The target is a bacterial hydrogenase maturation protease.

Target sequence: MTANNKKILLLGFGNPARADDGLGPAVADSIETKNLPDVVVEADYQLTVEDSAQITEYDIVIFADASANGPEPFSFEPLNARQEGSFSSHSVEPAQVMALAEKLFGSKAKAFMLGVRGYEFNRFDAGLSEKAKANMEKAVDFIADLLKTKNFNKLNKEIACF

Starting minibinder sequence: SERERRRIRRIRRLARIAYRNLKRDLEEDGDSDEELRELDEAYRRFLRTAEENPRNLRVIQRAFRIFLEKLFPLFIRLEERRRRRRQ

Backbone model:
Amino acid sequence: MTANNKKILLLGFGNPARADDGLGPAVADSIETKNLPDVVVEADYQLTVEDSAQITEYDIVIFADASANGPEPFSFEPLNARQEGSFSSHSVEPAQVMALAEKLFGSKAKAFMLGVRGYEFNRFDAGLSEKAKANMEKAVDFIADLLKTKNFNKLNKEIACF
Amino acid sequence: SERERRRIRRIRRLARIAYRNLKRDLEEDGDSDEELRELDEAYRRFLRTAEENPRNLRVIQRAFRIFLEKLFPLFIRLEERRRRRRQ
């Protein structure tokens, strides 16, 4: 086995029945069809605290979600670079999952957030808006290339020039 | 099966690690007596379930999920107190 055998989790989350809130799962589905080695893909409606235990099995975690107000077509950043606190006791966010994994389980996984710009979130209907779909396709191309080359150290260095 | 036995051992180890780490942090924080009681009770319930169902992966996975769900609010409250002290 080679030294480049990193295990990667891509976790897309959101509600496919709520228009562009389905962007996270849609990214996950698209990446899963590519059958990339050493990449595990999961799609869920929302994150849970149990995800923090699963994180311990991976070296890299990519969270994929819709972004209502983020950059077009998408953003991709290390998680925790500029995290502001969230104070929800009943919902779980990516930063909290990683904090639990790190502090309670000793995980050293590196995490990234893919936010795909969406536009329609109030429609009770499956199906991405046309602009969201175009943004997703660009995000999928970017992520697929990143996952094939596994060049995360370059991105980490660019973000961590603090 | 042997795969199930390994998974059960992993879950029990993760529960023990999470318990010890959060307990240590709560003890170091001070003024956490109620949270320590809640954590001890949640862990004891997990251990009881695992002991009563030692080969049932599905039951142990569910017990572990319940344990983590009780643990999460304690962790969030602790992290909020630590953040406020740094400010």

All structures and binding effects described here are computed, and none has been measured.

With the starting binder as the template, the first design changes R to S at position 10 and L to Y at position 68. R10 forms a hydrogen bond with target T56 and a salt bridge with E57, while L68 rests against target V49 and F105. The design underperforms badly in silico. It yields no reliable binding pose, so its contacts are unknown, though a lost salt bridge and crowding by tyrosine are both plausible causes.

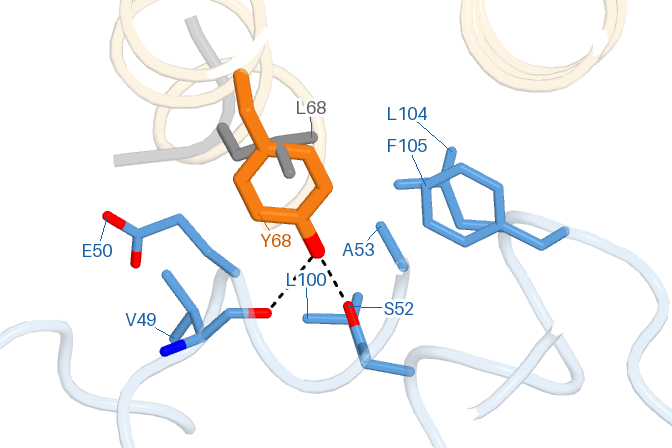
L to Y at position 68 near target V49, A53 and F105, with the old side chain in gray, the new one in orange and target residues in blue. The close-ups each come from a single predicted structure, whose polar contacts are dashed; the text counts only contacts that most of the models share.

The next design changes F to E at position 64 and R to L at position 65. F64 lies against target A53 and F105, and R65 forms a salt bridge with target E50. The pair is predicted to diminish binding. E64 sits near the like-charged E50, which L65 only grazes, so attraction has probably given way to repulsion.

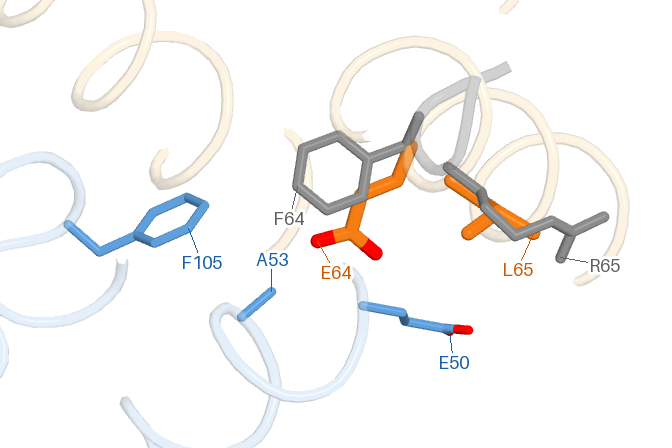
F to E at position 64 and R to L at position 65, with target E50, A53 and F105.

R to L at position 65 is then paired with Q to L at position 61, where the glutamine just brushes target E50. This design underperforms the template in silico. L61 makes no lasting contact, and L65 leans on E50 but cannot pair with its charge. The missing salt bridge is a likely cost in both L65 designs, though neither isolates it.

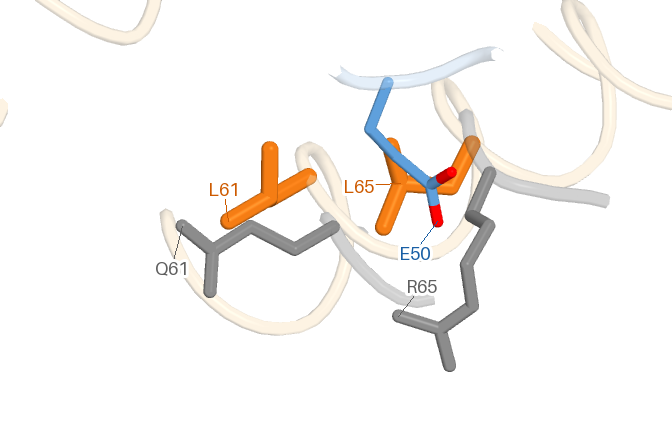
R to L at position 65 and Q to L at position 61, with target E50.

Further along the binder's third helix come F to S at position 72 and R to I at position 83. F72 touches target V49, V92 and L100, and R83 lies against target F87. Predicted binding falls. S72 contacts target F87 and L100 but offers little hydrophobic surface, while I83 only skims target E84. Either change could be responsible.

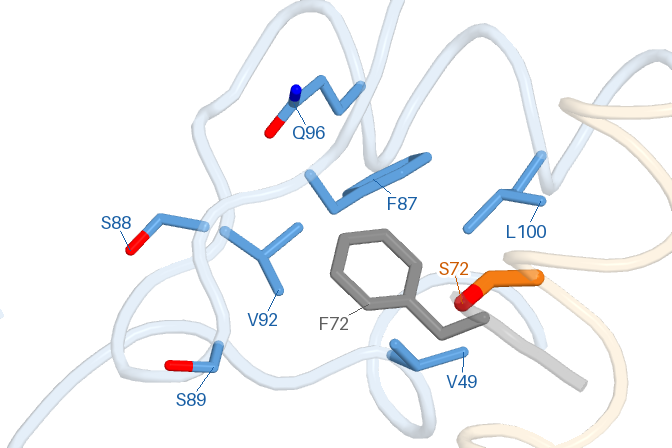
F to S at position 72, with target V49, F87, V92 and L100.

Another design changes A to K at position 18 and L to R at position 71, residues that touch target F105 and L104, respectively. It underperforms in silico. The binder adopts a different pose, with K18 still against F105 and R71 making no lasting contact. Long, charged side chains seem a poor match for this hydrophobic patch.

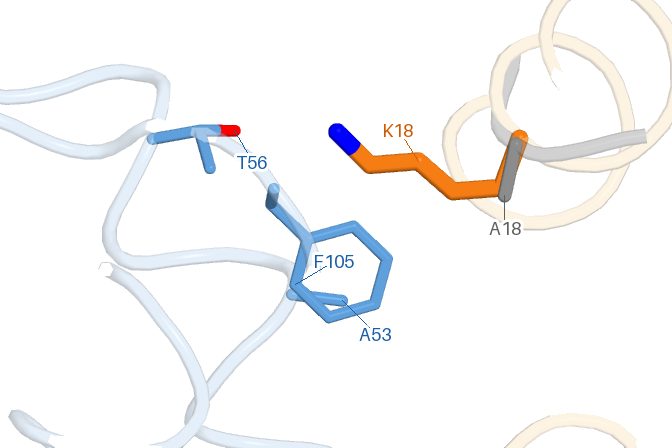
A to K at position 18 near target A53, T56 and F105, with the old binder overlaid on the new pose.

Next are F to S at position 64 and I to N at position 76. F64 covers target A53 and F105, whereas I76 only grazes target Q96. Together they are predicted to diminish binding sharply. No dependable pose emerges, perhaps because two hydrophobic side chains become polar at once.

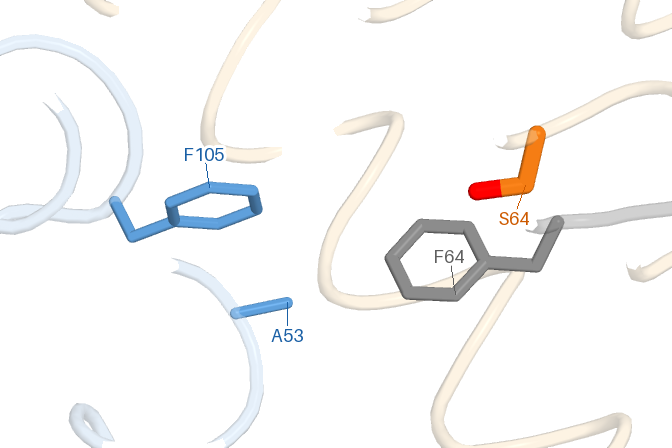
F to S at position 64, with target A53 and F105.

The following design changes R to K at position 10 and F to L at position 75. R10 bonds with target T56 and E57, and F75 spreads across target A99, L100, K103 and L104. This one outperforms the template in silico and replaces it. K10 keeps the E57 salt bridge, L75 touches just K103, and the binder shifts so that its F72 leaves target V49 and V92 for F87. The smaller leucine may allow a better overall fit, but the contacts do not clearly explain the gain.

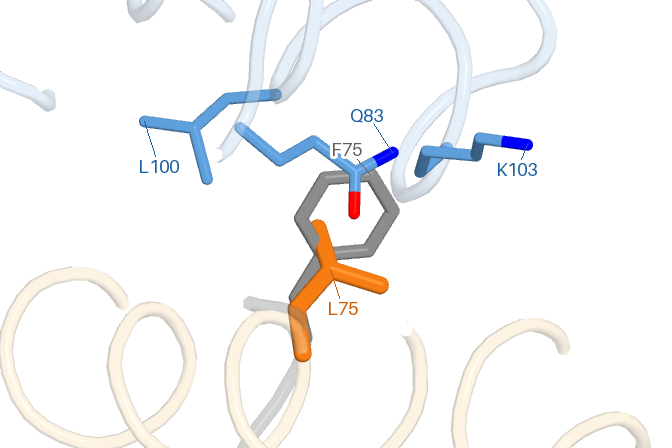
F to L at position 75 near target Q83, L100 and K103, with the old binder overlaid on the new pose.

On this template, the changes are K to Q at position 10 and F to Y at position 64. K10 pairs with target E57, and F64 now touches target E50, A53 and F105. The prediction is for weaker binding. Both new residues only brush those partners, and binder I17 loses contact with F105. Glutamine lacks the charge for a salt bridge, and tyrosine's hydroxyl may not fit where phenylalanine does.

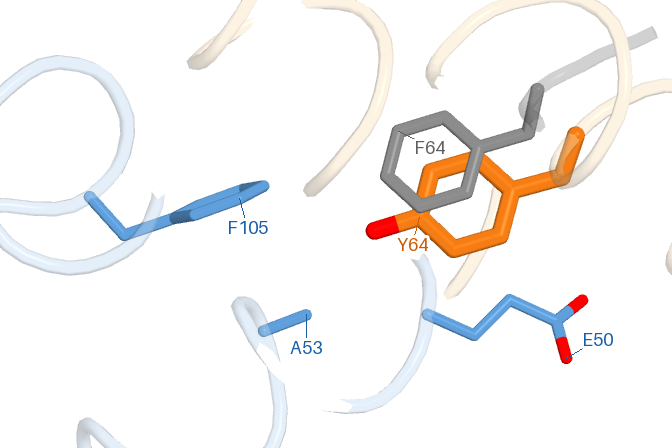
F to Y at position 64, with target E50, A53 and F105.

Two methionines come next: E to M at position 69 and L to M at position 71. E69 lies by target V49 and S89, and L71 against target L104. In silico, the design underperforms. M69 reaches target V49 and F87, but M71 hardly meets L104. As with arginine at 71, the lost leucine contact is a plausible cause.

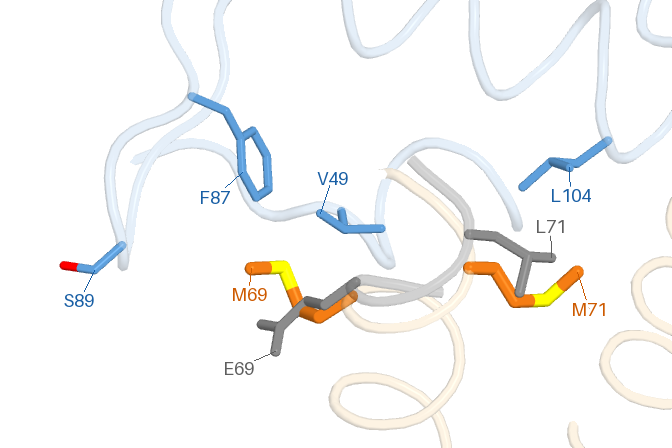
E to M at position 69 and L to M at position 71, with target V49, F87, S89 and L104.

A single change, F to I at position 64, replaces the ring that touches target E50, A53 and F105. It is predicted to diminish binding greatly. I64 retains only a glancing contact with E50, although binder L14 now reaches A53. Hydrophobicity alone appears insufficient here, and the site probably needs phenylalanine's reach and flat shape.

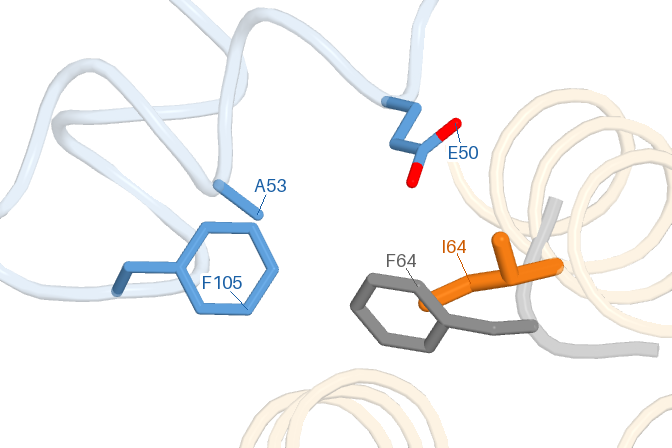
F to I at position 64, with target E50, A53 and F105.

On the binder's first helix, L to W at position 14 alters a residue that touches only target F105. The change is predicted to boost binding, and this design becomes the template. W14 keeps F105, extends over target A53, Q54 and E57, and makes a hydrogen bond with T56. Its broad ring, which carries a polar NH, likely suits a surface where nonpolar and polar groups meet.

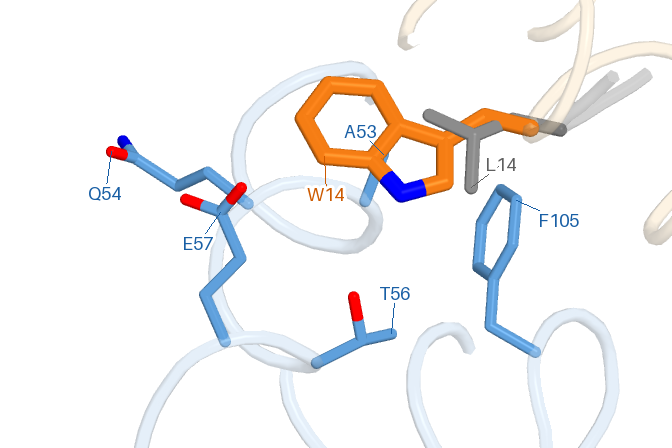
L to W at position 14, with target A53, Q54, T56, E57 and F105.

The next design changes F to K at position 64 and F to T at position 72. F64 sits against target E50, A53 and F105, and F72 against target L100. The result underperforms by a wide margin in silico. K64 touches target V49 and gains a salt bridge with E50, but T72 has no lasting partner. The binder shifts, pulling its K10 and W14 off target E57. One new charge pair apparently cannot make up for two lost aromatic rings.

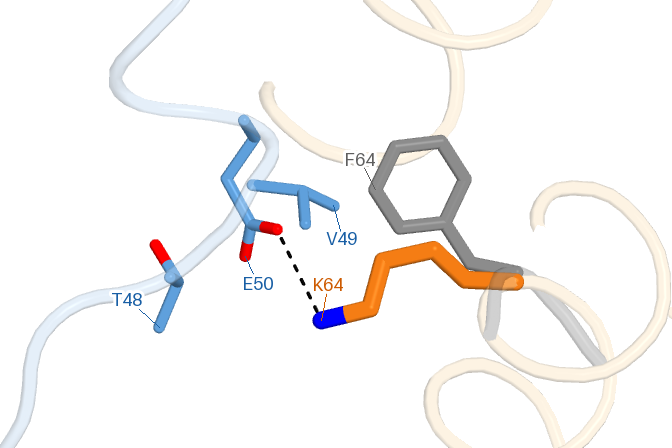
F to K at position 64 near target T48, V49 and E50, with the old binder overlaid on the new pose.

Then come N to M at position 21 and L to V at position 22. N21 forms a hydrogen bond with the backbone of target L104, which L22 also touches. Predicted binding drops steeply. M21 rests on L104 but cannot make that bond, the shorter V22 hardly reaches it, and binder R82 ends up near the like-charged target K103. The lost hydrogen bond may matter most, though it is not tested alone.

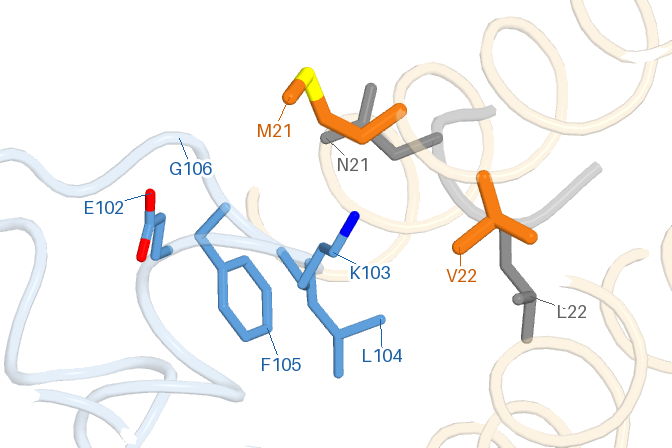
N to M at position 21 and L to V at position 22, with target K103, L104 and F105.

Another design changes E to L at position 69 and P to E at position 73. In this template, E69 only grazes target V49, and P73 has no lasting target contact. The pair outperforms the template in silico and is carried forward. L69 settles against target V49 and S89, while E73 still has no partner. Leucine plausibly suits valine better than a charged residue does, and removing proline may steady the helix. Credit is hard to assign, especially since hydrophobic M69 appears in a design that underperforms.

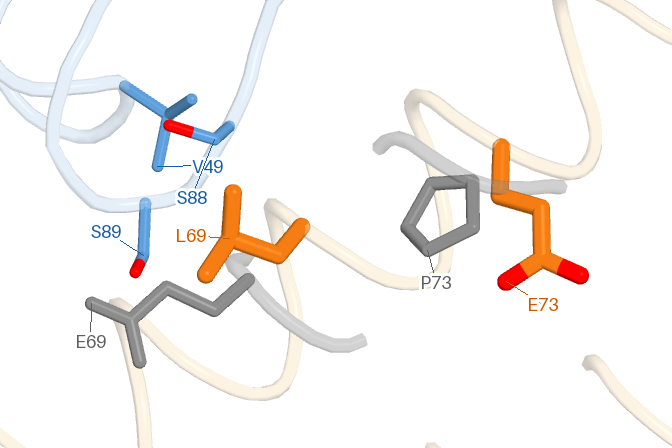
E to L at position 69 and P to E at position 73, with target V49, S88 and S89.

The changes that follow are I to T at position 17 and F to A at position 67. I17 touches target F105, while F67 makes no lasting target contact. Predicted binding is essentially unchanged, and the template stays. T17 still meets F105 and A67 remains off the interface, which may explain the tolerance.

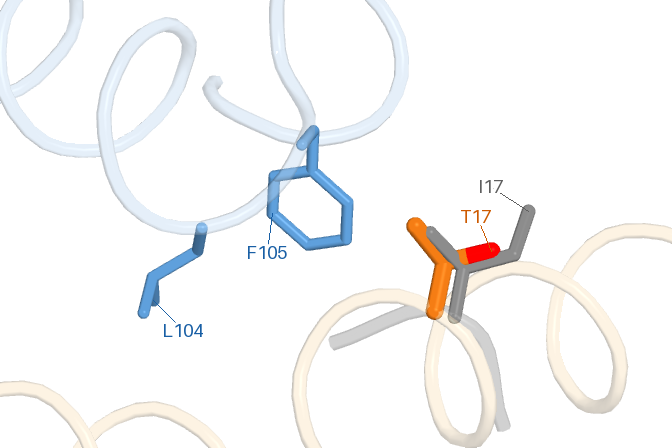
I to T at position 17, with target L104 and F105.

The best design overall carries K10, W14, L69, E73 and L75. It far outperforms the starting binder in silico, and its interface is predicted with confidence.

Final sequence: SERERRRIRKIRRWARIAYRNLKRDLEEDGDSDEELRELDEAYRRFLRTAEENPRNLRVIQRAFRIFLLKLFELLIRLEERRRRRRQ

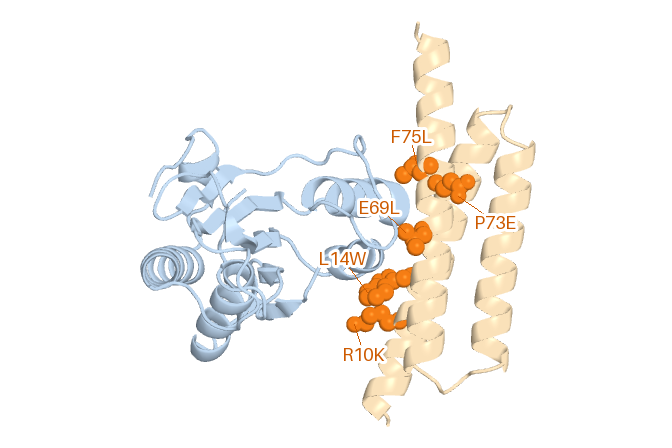
The final complex, with the target in pale blue, the binder in pale orange and side chains that differ from the start as orange spheres.

The predictions favor a binder that covers the target's hydrophobic patch around V49, A53, L100, L104 and F105 with well-fitting nonpolar side chains. The clearest preferences are phenylalanine at binder position 64 and tryptophan at 14, each supported by a single change. Paired changes suggest keeping phenylalanine at 72, leucine at 68, 69, 71 and 75, and alanine at 18.

Around that patch, the predictions favor positive charges at binder positions 10 and 65 to meet target E57 and E50, and asparagine at 21 to bond with the backbone of target L104. In the final model, binder E79 also pairs with target K103. Avoid replacing F64, putting small polar residues at 72, giving up those polar anchors, or placing like charges beside target E50 and K103.